User: A leucine lies on a strand of this target, a Lysobacter winged helix family transcriptional regulator, in a nonpolar patch bordered by acidic residues. How does this 93-residue minibinder meet it?

Target: MGDLTLRTMTCPDPPLLVFDDIAIDLNGRRLLRAGEEQPLDPRAFAVLCLLARSPGQVFSPEEILDEVWGHRRVPPGAVGQIVGVLRAALGDDVHQPRYLHAVRGYGYRFDRPDG

Starting binder: SPEEERRRRIKRAYEALKVLAKEVKEESRAQGVSRRFFQELMVLIFQAMLEFMKDRPDLRRVEEIAEELRRRLRGMPRALRALEEFVEELRKV

Predicted complex (target, then binder):
């Protein structure tokens, strides 16, 4: 632990994203909230990682499909359904979102407290 | 079996870590500590939790995290009590 800064400098991609009482374990592919693992299927976790790695960046549903599915042959609303699952797992409120924001007419953005 | 006993001890230690996370969150809010201070505590707690999720947890690393938490939790008696309960369970692992 005394070398936390050094370990961070020698690992360019952080293995753990932490904010509030939430941890996204990128290596273990887990989401924890208040120490409780929140079950997510692999596609939902991949969408979470895509958004959370680029805080403040807006991704269109098409960009999310391209990055996570590799194609666009999915049922209409598939991305929106996954965003709903992610909100529930994060304890996020669709009416007063803290983390997942719908950018009307464009897509989705992930914000972290503290920027 | 001895392996089952070790898993039960690890589970008890992990449950104590969850209590510590809860107490840190509640006491941090009650004392109005800075968001950065709170987040640094939570990073340490999550790092310890992730060690326990490994097939072979590095207990020395977890002990180092606990010592760092002890230093930072001065002035937070609820969190310190939860930390000492965790350390007691950790010694049994």
């Amino acid at each position: 632990m005394g070398d936390l800064t050094l370990r961070t400098m020698t690992c360019p991609d952080p293995p753990l994203l932490v904010f509030d009482d939430i941890a996204i374990d990128l290596n273990g592919r887990r989401l924890l909230r208040a120490g409780e693992e929140q079950p997510l299927d692999p596609r939902a976790f991949a969408v979470l990682c895509l958004l959370a790695r680029s805080p403040g960046q807006v991704f269109s549903p098409e960009e999310i499909l391209d990055e996570v599915w590799g194609h666009r042959r999915v049922p209409p609303g598939a991305v929106g359904q996954i965003v709903g699952v992610l909100r529930a797992a994060l304890g996020d409120d669709v009416h007063q979102p803290r983390y997942l924001h719908a950018v009307r007419g464009y897509g989705y953005r992930f914000d972290r407290p503290d920027g | 079996s001895p392996e089952e006993e070790r898993r039960r001890r690890i589970k008890r230690a992990y449950e104590a870590l969850k209590v510590l996370a809860k107490e840190v969150k509640e006491e941090s809010r009650a004392q109005g500590v800075s968001r950065r201070f709170f987040q640094e505590l939570m990073v340490l707690i999550f790092q310890a939790m992730l060690e326990f999720m490994k097939d072979r947890p590095d207990l020395r690393r977890v002990e180092e995290i606990a010592e760092e938490l002890r230093r930072r939790l001065r002035g937070m008696p609820r969190a310190l009590r939860a930390l000492e309960e965790f350390v007691e369970e950790l010694r049994k692992v």

Advisor: The structures here are computed, and every verdict rests on a predicted interface, not a measured affinity. That leucine is target Leu32. From the binder's second helix, Phe46 rests against it and target Val18, Asp21, Ile22 and Ala23, while binder Met53 covers it and target Arg30. The binder's first helix reaches the target loop carrying Gly35 and Glu36.

User: What happens if binder Lys18 goes to Gln, Phe38 to Leu and Met53 to Glu?

Advisor: Predicted binding is much weaker. Lys18 loses the charge that pairs with target Glu36, Phe38 no longer offers its ring to target Asp20, and an acid replaces the methionine on target Leu32. The candidate has no reliable placement, so its new contacts are unknown.

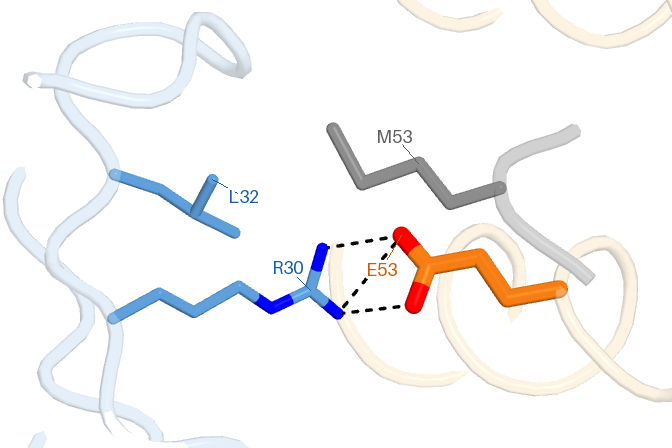
Met53 to Glu beside target Arg30 and Leu32, with the old side chain gray, the new one orange and target residues blue. Each close-up shows one of several predicted models, with close polar atoms joined by dashes; a bond that most other predictions lack is treated as absent in the text.

User: What about Tyr14 to Phe, Phe46 to Tyr and Leu50 to Tyr?

Advisor: This comes out behind the start in the prediction, with no clear pose. Tyr14 loses the hydroxyl that presumably makes its hydrogen bond to the target's Gly35 backbone. The new tyrosines may be too large or polar for the strand surface, where binder Leu50 meets target Leu16 and Asp25.

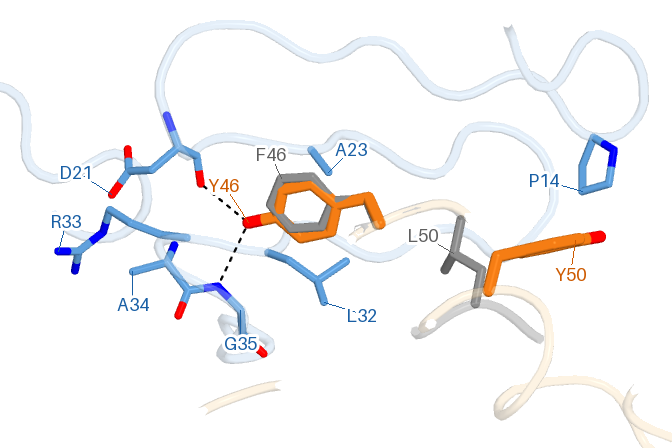
Phe46 to Tyr and Leu50 to Tyr near target Asp21, Ala23 and Leu32.

User: And Arg35 to Ala with Phe46 to Ala?

Advisor: The modelled interaction gets weaker. Alanine can supply neither Arg35's salt bridge to target Asp20 nor Phe46's broad nonpolar cover. Either loss could explain why the binder's position becomes uncertain.

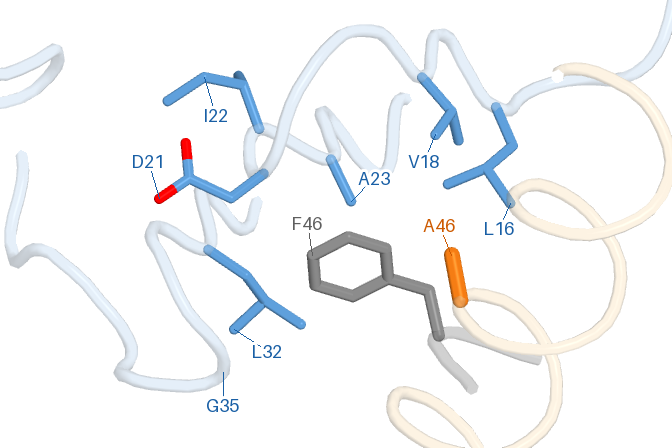
Phe46 to Ala over target Val18, Ile22, Ala23 and Leu32.

User: How do Phe38 to Pro, Phe46 to Met and Leu50 to Phe fare?

Advisor: They are expected to hurt badly, and no dependable pose emerges. Proline lacks the backbone NH that a helix needs, so it may distort the main binding helix near target Asp20. The other mutations reshape the packing on the strands and may share the blame.

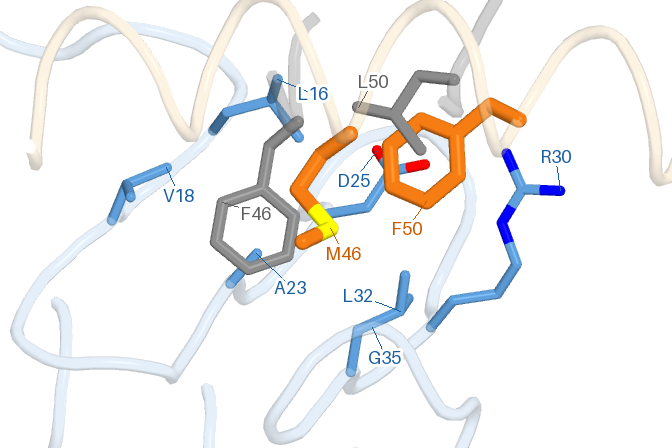
Phe46 to Met and Leu50 to Phe near target Leu16, Val18 and Leu32.

User: Suppose Tyr14 goes to Gln, Leu50 to His and Met53 to Gln?

Advisor: That candidate falls far behind in the prediction. Leu50 and Met53 cover target Leu16 and Leu32, and polar replacements probably gain less from burial there, though their contacts cannot be assigned.

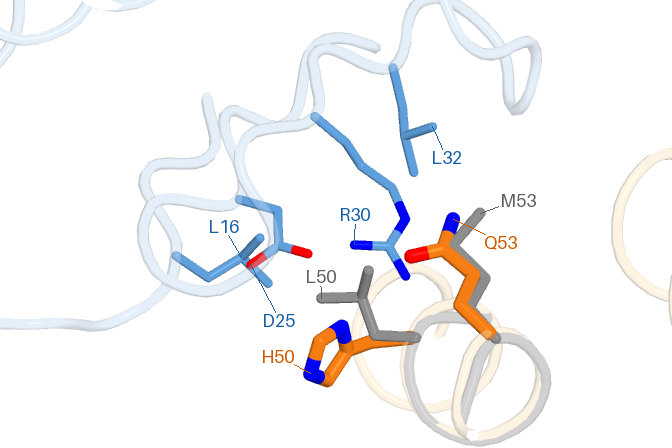
Leu50 to His and Met53 to Gln, laid onto the earlier pose by target Leu16, Asp25, Arg30 and Leu32.

User: What do Leu50 to Val and Arg91 to Lys do?

Advisor: Predicted binding is stronger, and this becomes the working design. Val50 touches target Leu16 and Asp25 just as leucine does, while position 91, on the binder's fourth helix, has no lasting target contact with either residue. A compact nonpolar side chain may fit more easily, but the contacts do not explain the gain.

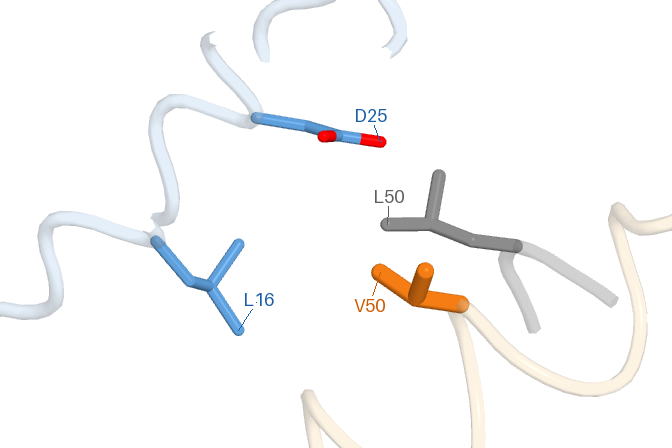
Leu50 to Val against target Leu16 and Asp25.

User: From there, what about Ala21 to Leu, Met42 to Lys and Glu64 to Arg?

Advisor: The modelled interaction gets much stronger, so all three join the working design. Leu21 reaches target Ala34, where alanine makes no steady contact. Met42 only grazes target Val18, Asp20 and Asp21, whereas Lys42 hydrogen-bonds to the Asp20 backbone, and its positive charge plausibly suits that acidic loop. Position 64 stays off the interface.

The binder also shifts: its Met53 gains a backbone hydrogen bond with target Arg30, and its Phe46 leaves target Asp21. No mutation can be credited alone.

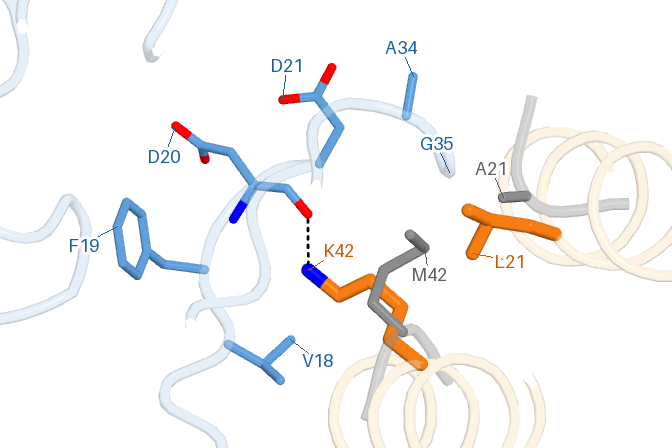
Met42 to Lys and Ala21 to Leu near target Asp20, Asp21 and Ala34.

User: What follows from Leu21 to Ala, Val50 to Leu and Met53 to Leu?

Advisor: Predicted binding is far weaker than for the working design, and the pose is doubtful. Two mutations restore starting residues, one removing the reach to target Ala34. Branched leucine may also fit between target Arg30 and Leu32 less well than flexible methionine.

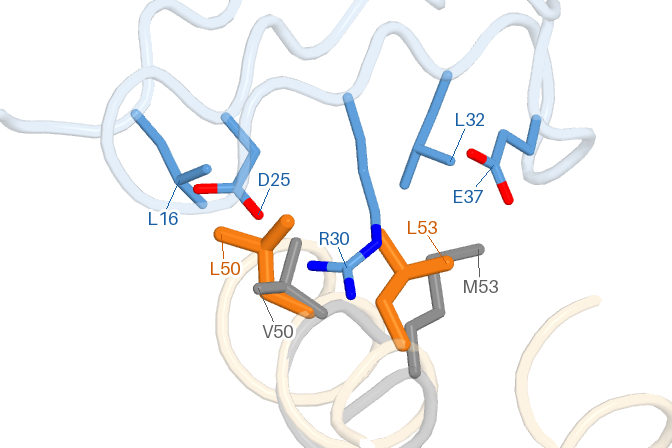
Met53 to Leu and Val50 to Leu, overlaid on the earlier pose near target Leu16, Asp25, Arg30 and Leu32.

User: And Gln39 to Met, Lys42 to Ala and Met53 to Tyr?

Advisor: These are expected to hurt severely. Gln39 and Lys42 hydrogen-bond to the target backbone at Val18 and Asp20, which their nonpolar replacements cannot reproduce. Tyrosine might also crowd target Leu32, but the placement is too uncertain to tell.

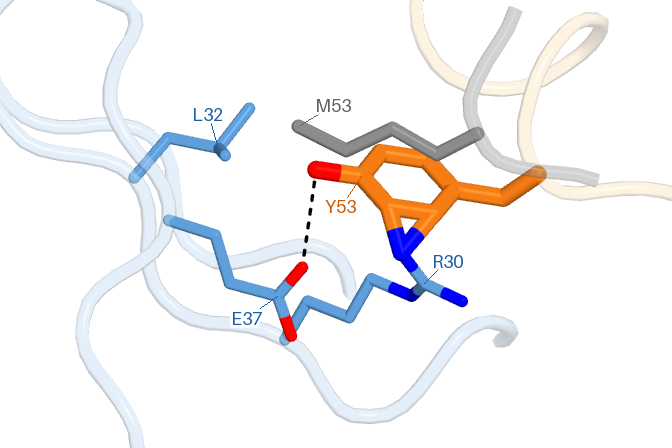
Met53 to Tyr beside target Arg30, Leu32 and Glu37.

User: How about Lys18 to Ser with Val50 to Glu?

Advisor: The pair lands far behind in the prediction, without a settled pose. Serine gives up the salt bridge to target Glu36, and glutamate would put a negative charge beside target Asp25 and nonpolar Leu16. Both make the binder more negative, probably a poor match for this acidic site.

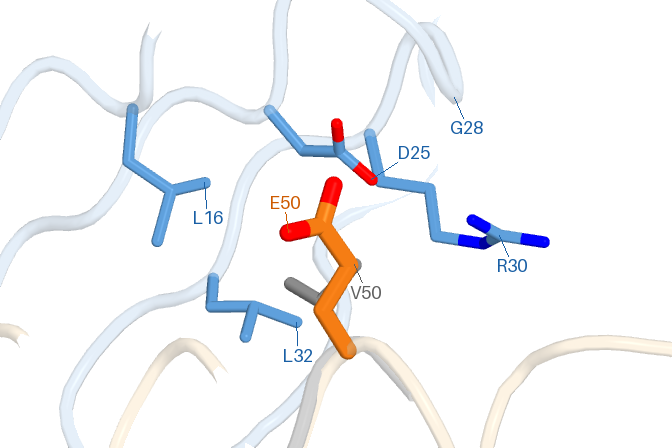
Val50 to Glu, laid onto the earlier pose near target Leu16, Asp25 and Arg30.

User: What if Tyr14 goes to Asn, Phe46 to Trp and Gln47 to Ile?

Advisor: The modelled interaction gets much weaker. Asparagine may be too short to reach the target's Gly35 backbone, and tryptophan too large for the space between target Val18 and Leu32. Gln47 lies against target Leu16, but with no trustworthy pose, isoleucine's fit there is unknown.

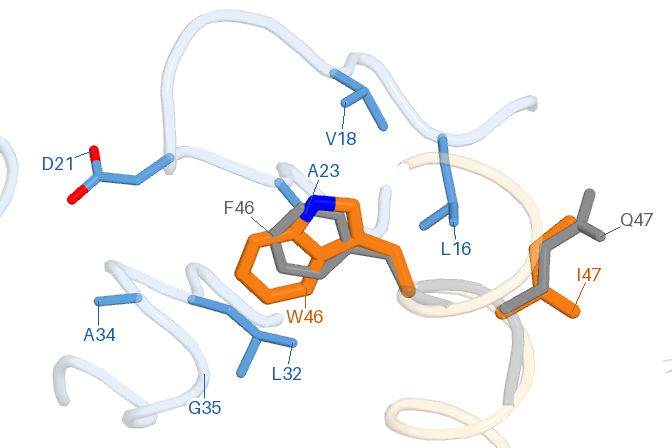
Phe46 to Trp and Gln47 to Ile, overlaid on the earlier pose by target Leu16, Val18, Ala23 and Leu32.

User: What about Val50 to Asn with Met53 to Leu?

Advisor: Predicted binding weakens sharply, and the binder finds no definite position. Asparagine brings a polar amide to target Leu16, while leucine shortens the reach toward target Arg30 and Leu32. Leu53 again has company, so its own cost is unclear.

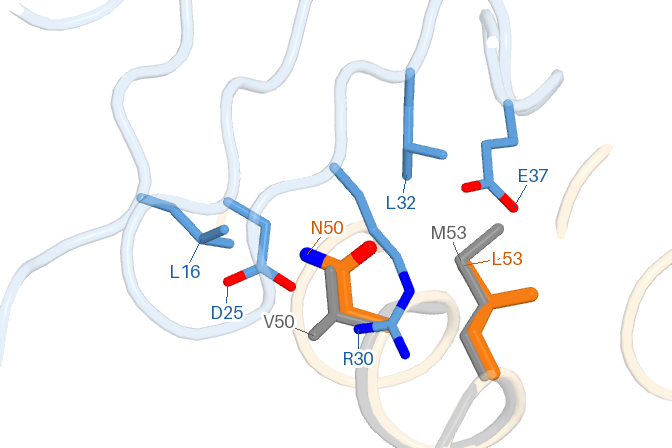
Met53 to Leu and Val50 to Asn, placed on the earlier pose near target Leu16, Asp25, Arg30 and Leu32.

User: And Lys18 to Asn, Gln47 to Asp and Met53 to Tyr?

Advisor: This candidate comes out far behind in the prediction. It removes the charge pairing with target Glu36, sets an acid by target Leu16 and puts a rigid ring where methionine meets target Leu32. Each is a plausible cost, though the new contacts are unresolved.

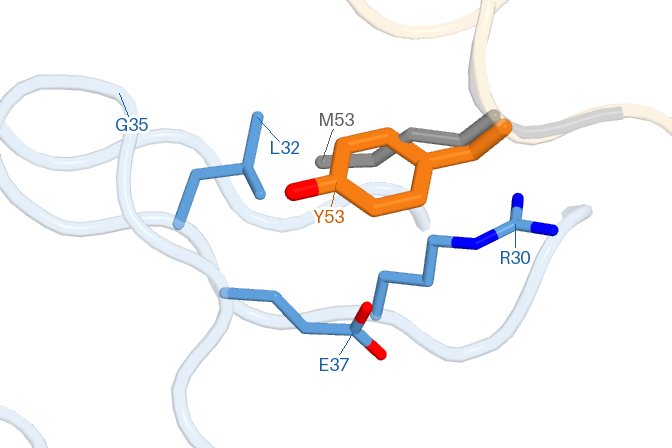
Met53 to Tyr, laid onto the earlier pose by target Arg30, Leu32, Gly35 and Glu37.

User: How does Gln39 to Ile with Val43 to Lys do?

Advisor: It is expected to hurt greatly. Ile39 touches target Gly115 in place of glutamine's hydrogen bond to the target's Val18 backbone. Lys43 still lies on Val18, but brings a charge to a nonpolar contact. Binder Arg35 also loses the salt bridge it makes to target Asp114 in the working design. Packing apparently does not make up for those polar links.

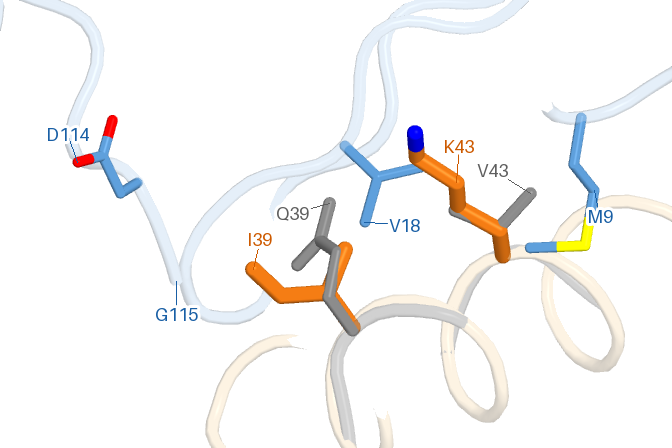
Val43 to Lys and Gln39 to Ile near target Val18, Asp114 and Gly115, with the old binder laid onto the new pose.

User: What do Lys18 to Tyr and Arg35 to Pro give?

Advisor: Much weaker predicted binding, with no reliable pose. The charges that pair with target Glu36 and Asp114 both disappear, and proline may additionally disturb the binder's second helix.

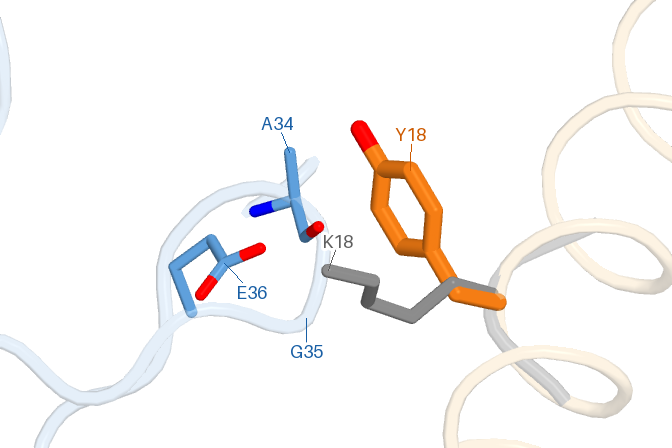
Lys18 to Tyr, overlaid on the earlier pose beside target Ala34, Gly35 and Glu36.

User: Suppose Gln39 goes to Tyr, Lys42 to Glu and Lys54 to Glu?

Advisor: The modelled interaction weakens greatly, leaving the placement uncertain. Glutamate cannot donate Lys42's hydrogen bond and is probably repelled by target Asp20 and Asp21. Tyrosine may miss Gln39's bond to the target's Val18 backbone. Lys54, in a binder loop, only brushes target Arg30, so it has little contact to lose.

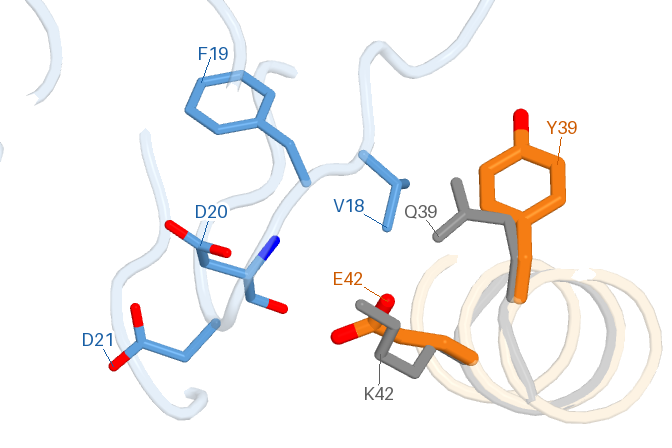
Lys42 to Glu and Gln39 to Tyr, placed on the earlier pose by target Val18, Phe19, Asp20 and Asp21.

User: What about Lys42 to Arg, Val43 to Phe and Met53 to Pro?

Advisor: They finish far behind in the prediction, with no clear pose. Arginine keeps the charge near target Asp20 but changes the hydrogen-bond geometry, phenylalanine may crowd target Val18, and proline may disrupt the helix over target Leu32. This says little about arginine alone.

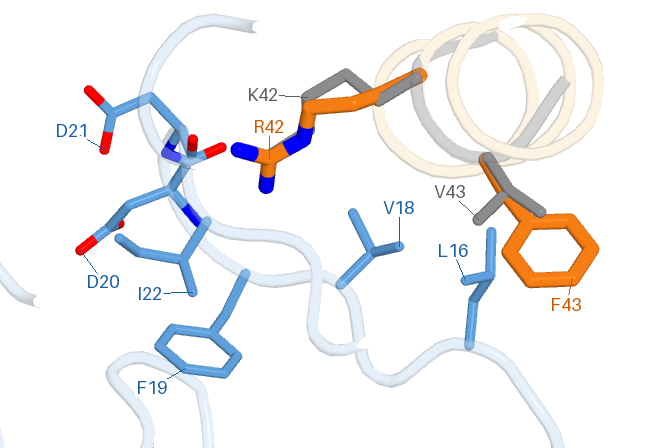
Lys42 to Arg and Val43 to Phe, laid onto the earlier pose near target Leu16, Val18 and Asp20.

User: And Lys18 to Ala with Leu21 to Tyr?

Advisor: Predicted binding is far weaker. Alanine cannot pair with target Glu36, and tyrosine may be too bulky where leucine meets target Ala34. The binder has no dependable placement, perhaps because its first helix loses hold of that loop.

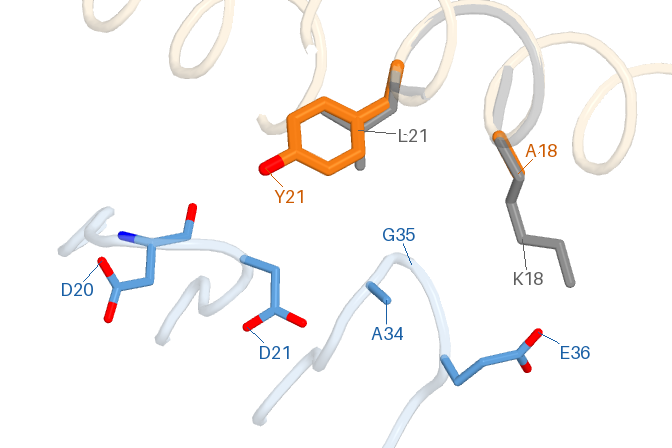
Lys18 to Ala and Leu21 to Tyr, overlaid on the earlier pose by target Asp21, Ala34 and Glu36.

User: How do Val43 to Ile and Lys54 to Asn fare?

Advisor: The modelled interaction is about unchanged, and the working design stays. Isoleucine keeps valine's nonpolar contact with target Val18. Asn54 hydrogen-bonds to target Arg30, which lysine only skims, but binder Arg35 loses its salt bridge to target Asp114. The gain and loss may cancel.

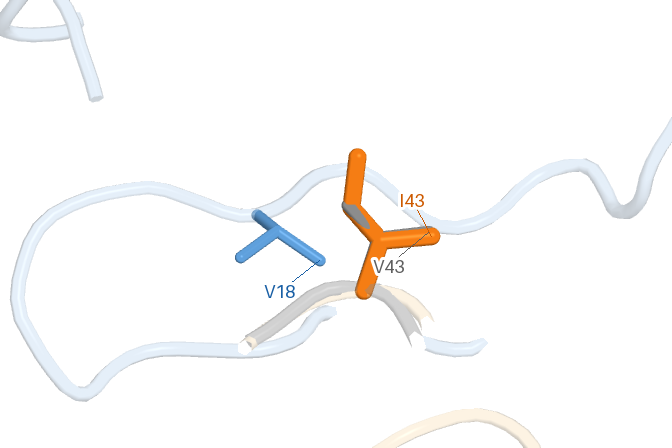
Val43 to Ile against target Val18, with the old binder laid onto the new pose.

User: Which design is best overall?

Advisor: The one carrying Ala21 to Leu, Met42 to Lys, Leu50 to Val, Glu64 to Arg and Arg91 to Lys. Its predicted binding is much stronger than the start's, and its interface is modelled with confidence.

Final binder: SPEEERRRRIKRAYEALKVLLKEVKEESRAQGVSRRFFQELKVLIFQAMVEFMKDRPDLRRVERIAEELRRRLRGMPRALRALEEFVEELKKV

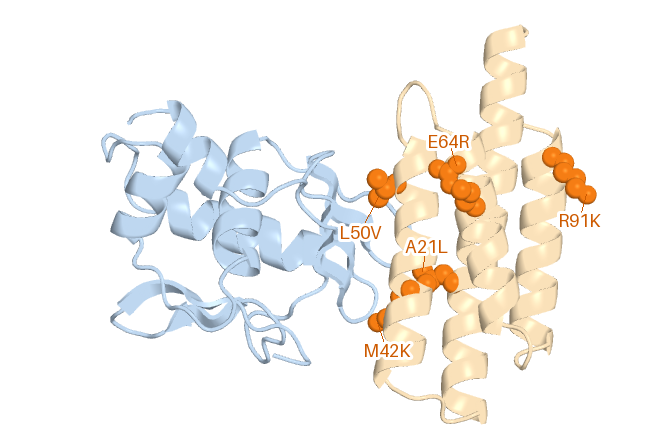
The whole final complex, with the target pale blue, the binder pale orange and side chains that differ from the start as orange spheres.

User: So what does this target want from a binder?

Advisor: The predictions favor a nonpolar helix face on the target's strands: Phe46 over target Val18, Ile22, Ala23 and Leu32, valine or isoleucine at binder position 43, compact Val50 by target Leu16, and flexible Met53 against target Arg30 and Leu32. Binder Leu21 extends that packing to target Ala34.

Around it, they favor hydrogen bonds from binder Tyr14, Gln39 and Lys42 to the target backbone, and positive charges at binder Lys18 and Arg35 facing target Glu36 and Asp114.

They disfavor acids on the binding face, polar or bulkier replacements at binder positions 46, 50 and 53, and proline in the second helix. Because every candidate combines mutations, each single-position preference remains an inference.